The starting design is a 64-residue minibinder that sits against the Bacillus subtilis cell wall hydrolase CwlJ through its second helix and the loops on either side.

Target sequence: MAVVRATSADVDLMARLLRAEAEGEGKQGMLLVGNVGINRLRANCSDFKGLRTIRQMIYQPHAFEAVTHGYFYQRARDSERALARRSINGERRWPAKFSLWYFRPQGDCPAQWYNQPFVARFKSHCFYQPTAETCENVYNTF

Starting design: SREYLMRVLRASRGSEFAEMSDEELAKEAEFLAEAIEEDGDPDAVFEQLTEEQIEAIRAYIRSR

Here is the predicted structure of the unmutated complex.
């Protein structure tokens, strides 16, 4: 059952994001990206206050570089849509279960991302969860 | 066995796995196993798993 409002168009948009951001990270890596996106929308705190829709979350300025490239606008596969549905239904996996950020470093993962603690690395992505001061909601509301 | 893997995952000091229900942790164990099985190299997939955890995952993969 969906944990956020989502139309079929939202599922497709999410699937394109997962593909564009993490196709090279495999099925599990794409699910983790989806987890971060849904966490941002549901937590509604810090830089993510005011997000109400999947579209707003995906097109939030500076949130995902992928939306500036043509690859994002190509059709996603059925497999990526299935992963989008899993994240929209509230499936969350370590290390993204409480993460609000990820990025691909050059080299090792830094211990913090703008003062937010590191959780773990999955392949090329380093995942970061908030301090309670930044966003307790991600730990207590979902 | 999955039960063994779950015990090893829970034994981690300060880990998110220690606080999960049996149902949640079973799903996490399967997710970790699938990720490592697809890639073949647990060190390339996850850096923050202990050697004991990785060995437990590999044993689970071999047994299922």

On the binder's second helix, F31 lies against target Q28, L31, L32 and R93, while E24, E28 and D39 form salt bridges with target K97, R93 and K123, respectively. Binder F17, L32, F46 and L49 gather around target W94, and the loop from V45 to Q48 follows the target's strand around R121 and F122. All structures and binding outcomes here are computed, not measured. Each variant is made from the working design, the best so far, and compared with it.

## Variant 1: E24D+K27D

In the binder's second helix, E24 pairs with target K97, and K27 grazes target R93. Introducing E24D+K27D lowers the binder's predicted affinity, and the edits are dropped. D27 still grazes R93, but D24 has no lasting contact. Aspartate may be too short to reach K97, though the two edits are not tested separately.

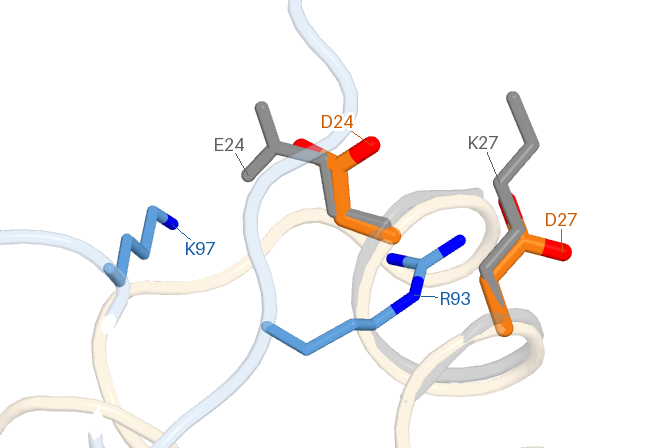
E24D+K27D beside target R93 and K97, with old side chains in gray, new ones in orange and target residues in blue. In every panel, a dashed line is a polar contact in that particular model; the text counts only contacts that most of the models share.

## Variant 2: E16I+E34T+F46I

Binder loop residue E16 rests on target W94 and F98, helix residue E34 brushes target Q28, and loop residue F46 touches target W94 and F122. Modelled against the target, this variant shows about the same affinity and is not kept. Both isoleucines retain the old contacts, I16 adds target K97, and T34 settles against target Q28. The extra packing brings no net benefit, although opposing effects could be cancelling.

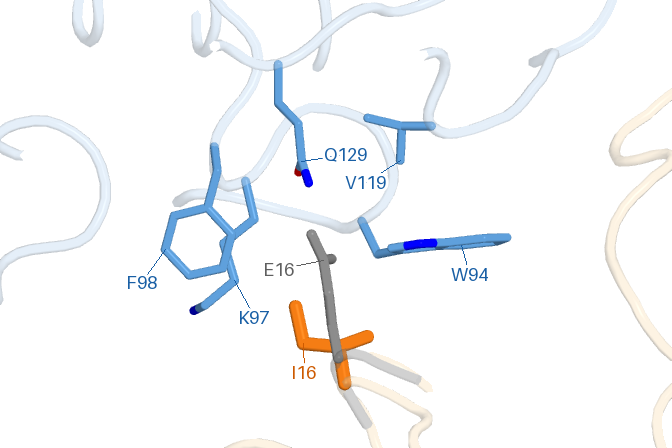
E16I with target W94, K97, F98, V119 and Q129.

## Variant 3: F31Q

Binder F31 projects from the second helix onto target Q28, L31, L32 and R93. Following F31Q, the binder is expected to bind less tightly, so phenylalanine stays. The variant cannot be placed reliably on the target. A polar amide is probably a poor substitute for an aromatic ring against the target's two leucines.

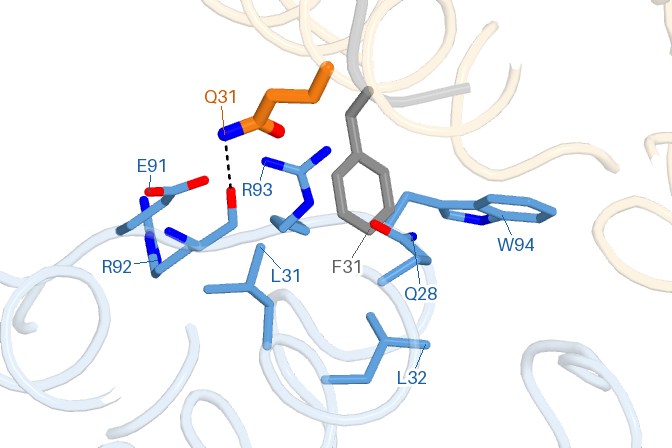
F31Q with target Q28, L31, L32, E91, R92, R93 and W94.

## Variant 4: D43E

Binder D43 sits in a loop and makes no consistent contact with the target. Introducing D43E leaves predicted affinity about level, and the working design is unchanged. E43 finds no partner either, so the extra methylene probably just moves the same charge around in solvent.

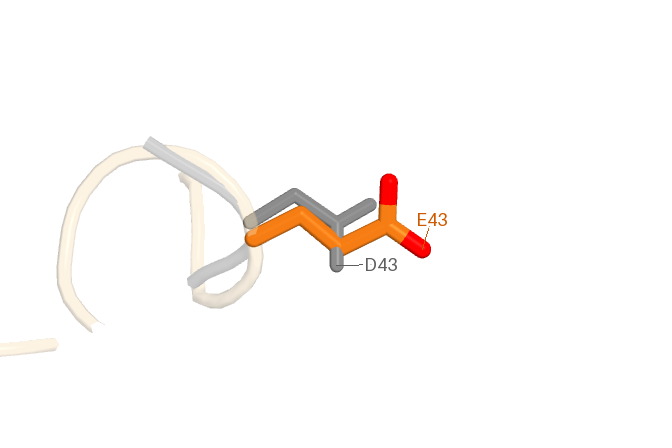
D43E, with no target residue near enough to draw.

## Variant 5: E16Q

Binder E16 lies against target W94 and F98, and glutamine keeps its shape while removing its charge. Variant E16Q gives a gain in computed affinity and becomes the working design. Q16 holds both aromatic contacts and adds a hydrogen bond to target Q129. That bond is a likely source of the gain, since an amide can donate a hydrogen bond, unlike glutamate or the isoleucine in variant 2.

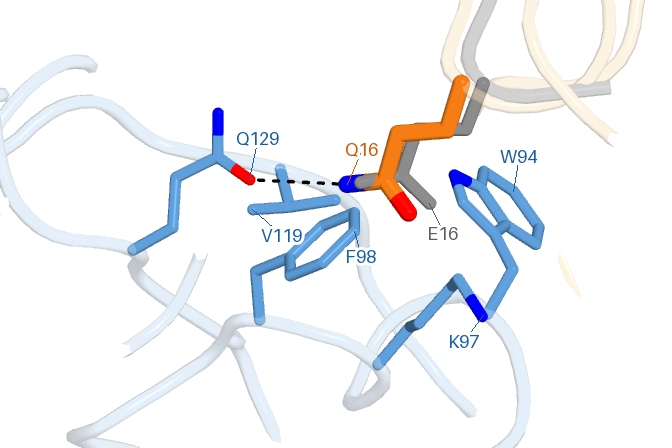
E16Q with target W94, K97, F98, V119 and Q129.

## Variant 6: E28H+V45Q+L49I

Binder E28 pairs with target R93 and hydrogen-bonds to the backbone of target W94. In the binder's loop, V45 touches target F122 and shares a backbone hydrogen bond with target K123, while L49 leans on W94. Following these edits, the binder is predicted to bind far less tightly, and all three are discarded. No dependable arrangement of the complex emerges. Histidine may fail to reproduce the bonds of E28, but either loop edit could also be responsible.

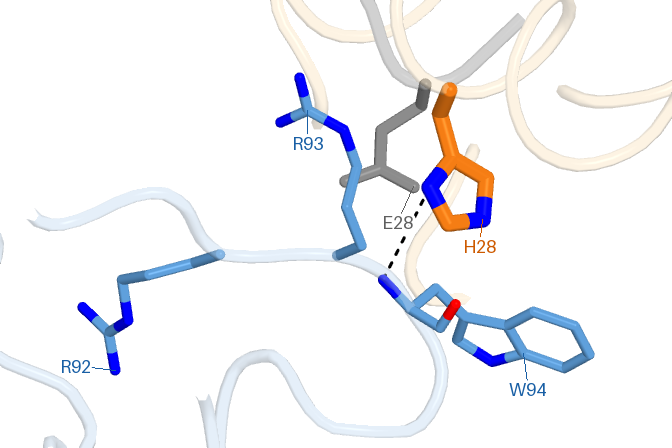
E28H with target R92, R93 and W94.

## Variant 7: Q16E+D43E+T50S

Binder Q16 touches target W94 and F98 and bonds to target Q129, whereas loop residues D43 and T50 have no stable partners. Introducing Q16E+D43E+T50S lowers modelled affinity, so the working design stands. E16 keeps the aromatic contacts but loses the hydrogen bond. E43 and S50 remain unengaged, and binder V45 adds packing against target K123. The reversal at position 16 probably explains the loss, as it mirrors variant 5 and D43E alone makes little difference.

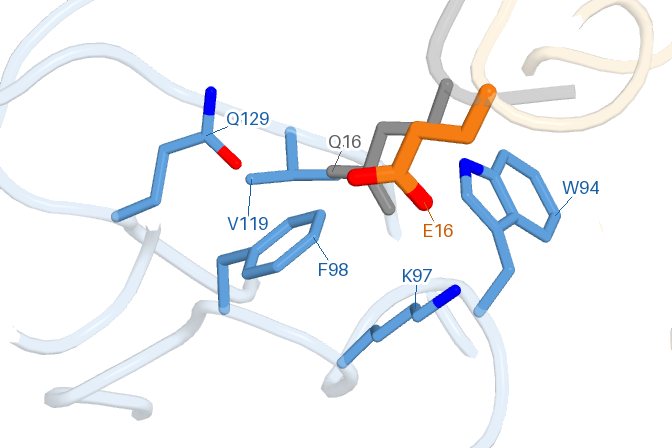
Q16E with target W94, K97, F98, V119 and Q129.

## Variant 8: E28L+E47D

Binder E28 engages target R93 and the backbone of target W94. Loop residue E47 lies by target R121, its salt-bridge partner in the starting design. Variant E28L+E47D shows a large loss in predicted affinity and is set aside. Its placement is too uncertain to read contacts from. A leucine side chain cannot hydrogen-bond to the W94 backbone, which is a plausible cause, but shortening residue 47 may contribute.

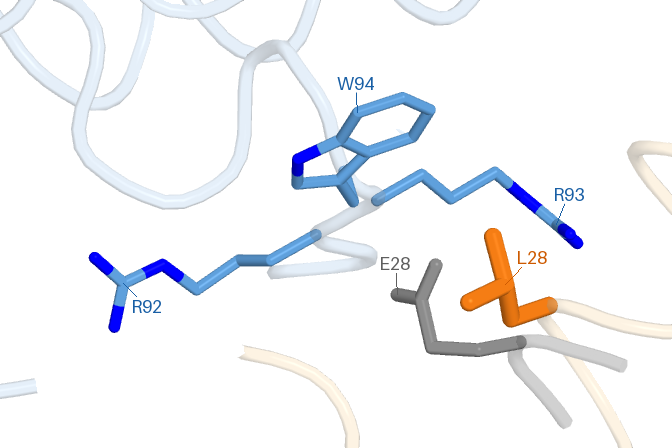
E28L with target R92, R93 and W94.

## Variant 9: F17Y+V45M

Binder F17 rests against target W94, and V45, in the other loop, touches target F122 and bonds to the backbone of target K123. Following F17Y+V45M, binding is expected to be far weaker, and neither edit is kept.

Y17 only skims W94, and M45 keeps the backbone bond but lies against K123 instead of F122. Binder Q16 loses target F98 and Q129, and binder E28 loses its bond to the W94 backbone. Binder E34 and E38 gain hydrogen bonds to target Q28 and the backbone of target K27, while binder E47 approaches the like-charged target D108. Such scattered changes suggest that the larger side chains, one or both, shift the whole binder.

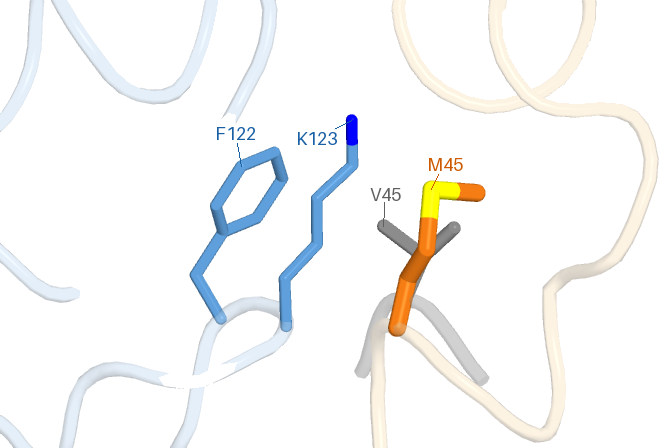
V45M with target F122 and K123.

## Variant 10: Q48D

Binder loop residue Q48 touches target W94, F118 and A120 and hydrogen-bonds to the backbone of target R121. Introducing Q48D greatly raises predicted affinity, and the edit joins E16Q in the working design. D48 gives up W94 but keeps the other contacts, and binder V45 now also packs against target K123. These small changes do not explain so large a gain. Possibly a short carboxylate accepts the backbone hydrogen bond better, and its charge suits a site rich in arginine and lysine.

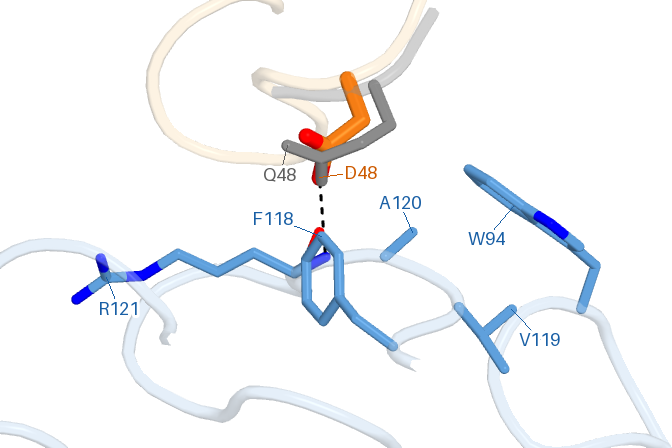
Q48D with target W94, F118, V119, A120 and R121.

## Variant 11: E28Q+E34D+V45T

Binder E28 bonds to target R93 and the backbone of target W94, E34 brushes target Q28, and V45 lies against target F122 and K123. Modelled against the target, this variant gains affinity, and all three edits are carried forward. Binder Q28 loses the salt bridge but keeps the backbone bond and packs against both R93 and W94. D34 remains peripheral, and T45 repeats the contacts of valine, whose branched shape it shares. No single edit can take the credit, but the R93 salt bridge appears dispensable.

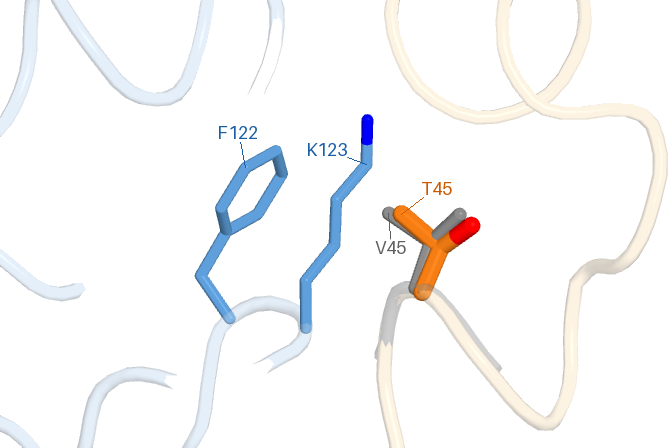
V45T with target F122 and K123.

## Variant 12: Q28E+T45V

Binder Q28, against target R93 and W94, and T45, against target F122 and K123, revert to their starting residues while D34 stays. Following Q28E+T45V, the binder is predicted to hold the target less tightly, and the reversions are dropped. E28 regains its salt bridge and keeps the backbone bond but no longer packs against W94. V45 makes the same contacts as T45. This suggests that the preceding gain depends on E28Q, V45T or both, and not on E34D alone.

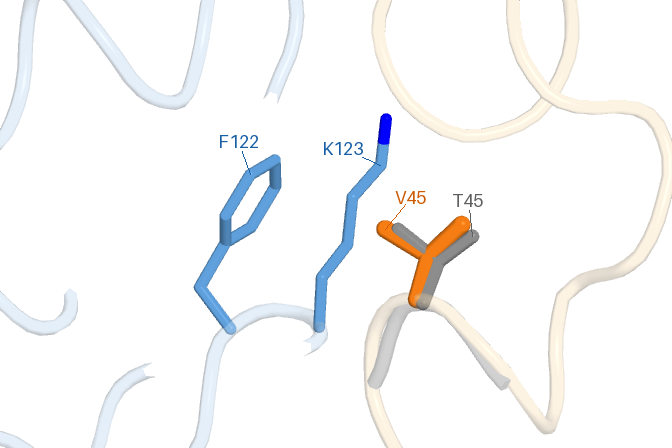
T45V with target F122 and K123.

## Variant 13: D48E

Binder D48 sits against target F118 and A120 and bonds to the backbone of target R121. Introducing D48E slightly lowers computed affinity, so aspartate stays. E48 keeps the same contacts, binder D34 adds packing with target Q28, and binder E38 forms a salt bridge with target K123. The contacts offer no clear cause for the dip. Taken with variant 10, it suggests that negative charge matters most here, with a small preference for the shorter side chain.

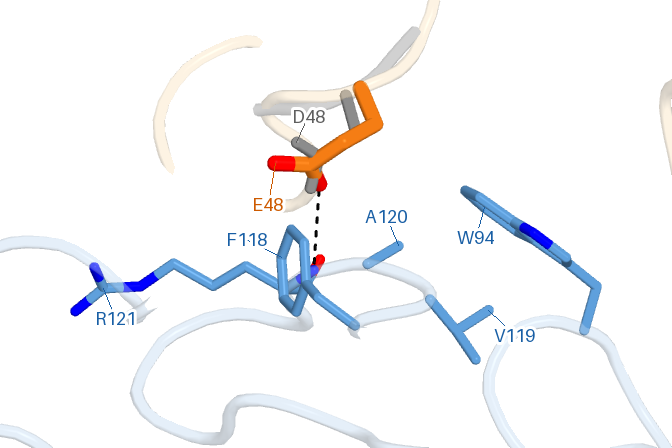
D48E with target W94, F118, V119, A120 and R121.

## Variant 14: A44D

Binder loop residue A44 makes only glancing contact with target K123. Variant A44D shows essentially no change in predicted affinity and is not adopted. D44 is just as marginal, and binder D39 loses its salt bridge to K123. A nearby acid does not necessarily pair with this lysine, and the lost bridge may be worth little.

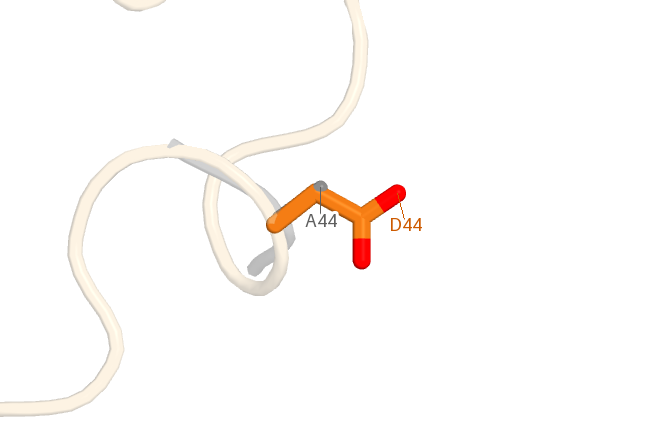
A44D, with no target residue within drawing range.

## Variant 15: D39S+E47P

Binder D39, on the second helix, pairs with target K123, while loop residue E47 by now scarcely reaches target R121. Following D39S+E47P, the binder is expected to bind slightly more tightly, and both edits enter the working design. S39 only brushes K123, whereas P47 rests against R121. Proline may steady the loop along the target's strand, though its effect cannot be separated from that of serine.

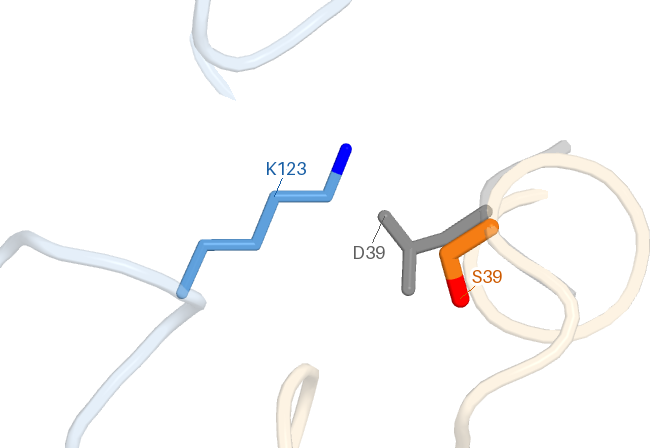
D39S with target K123.

## Variant 16: Q28W+L32M+F46W

Binder Q28, L32 and F46 all touch target W94, with Q28 also reaching target R93 and F46 reaching target F122. Introducing Q28W+L32M+F46W sharply lowers predicted affinity, and the edits are rejected. The binder's position becomes uncertain, so new contacts cannot be trusted. Two tryptophans probably crowd the space around W94, and the amide that bonds to its backbone is gone, but no one edit can be blamed.

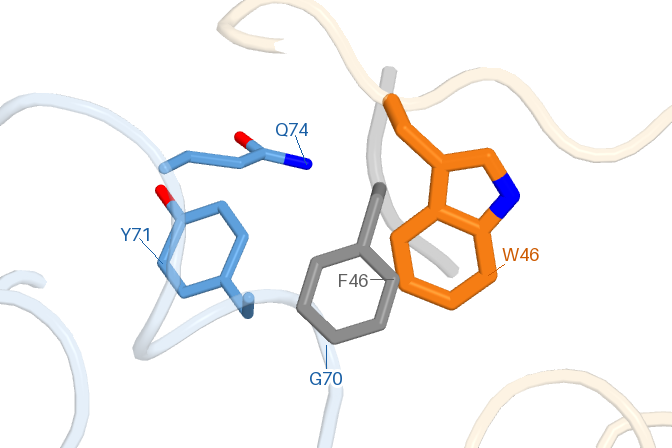
F46W, with the old binder overlaid on the new pose and target G70, Y71 and Q74 drawn.

## Variant 17: S12A+R13E

Binder S12 and R13 lie in a loop, neither in sustained contact with the target. Variant S12A+R13E has about the same computed affinity and is not kept. A12 and E13 make no lasting contact either, which probably explains why even a charge reversal has so little effect.

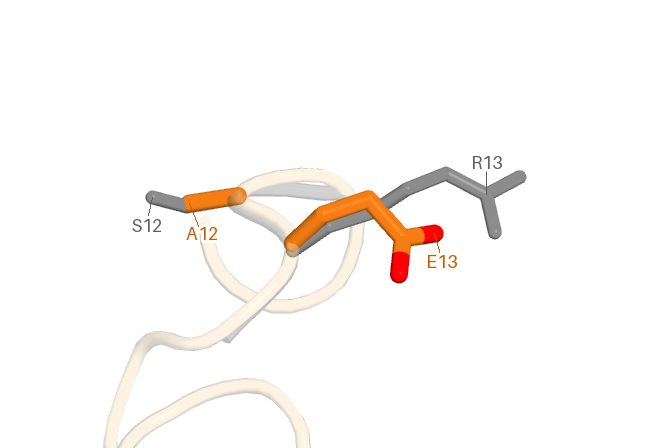
S12A+R13E, with no target residue close enough to show.

## The resulting design

The best design overall is variant 15, which carries E16Q+E28Q+E34D+D39S+V45T+E47P+Q48D. Its interface is modelled with confidence, and its predicted binding is far better than that of the starting design.

Final sequence: SREYLMRVLRASRGSQFAEMSDEELAKQAEFLADAIEESGDPDATFPDLTEEQIEAIRAYIRSR

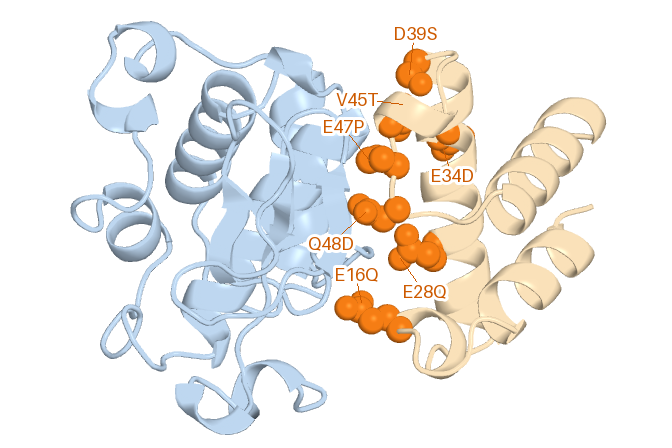
The whole final complex, with the target in pale blue, the binder in pale orange and side chains that differ from the start as orange spheres.

The predictions favor a binder that surrounds target W94 with hydrophobic side chains, here F17, L32, F46 and L49. Binder F31 covers the target's leucines, and the small A35 fits against target Q28 and F122. Around this core, the best-supported choices are aspartate at binder position 48, bonded to the backbone of target R121, and glutamine at 16, bonded to target Q129. Combined edits give weaker support to glutamine at 28, bonded to the W94 backbone, a small branched residue such as threonine at 45, proline at 47, and a glutamate at 24 long enough to reach target K97.

Although the site is positively charged, the salt bridges from binder positions 28 and 39 appear expendable, and edits at 12, 13, 43 and 44 change little. The predictions argue against replacing the ring at 31 with a polar amide. They argue most strongly against combinations that put histidine, leucine or tryptophan at 28, or that add bulk where the binder meets target W94 and F122.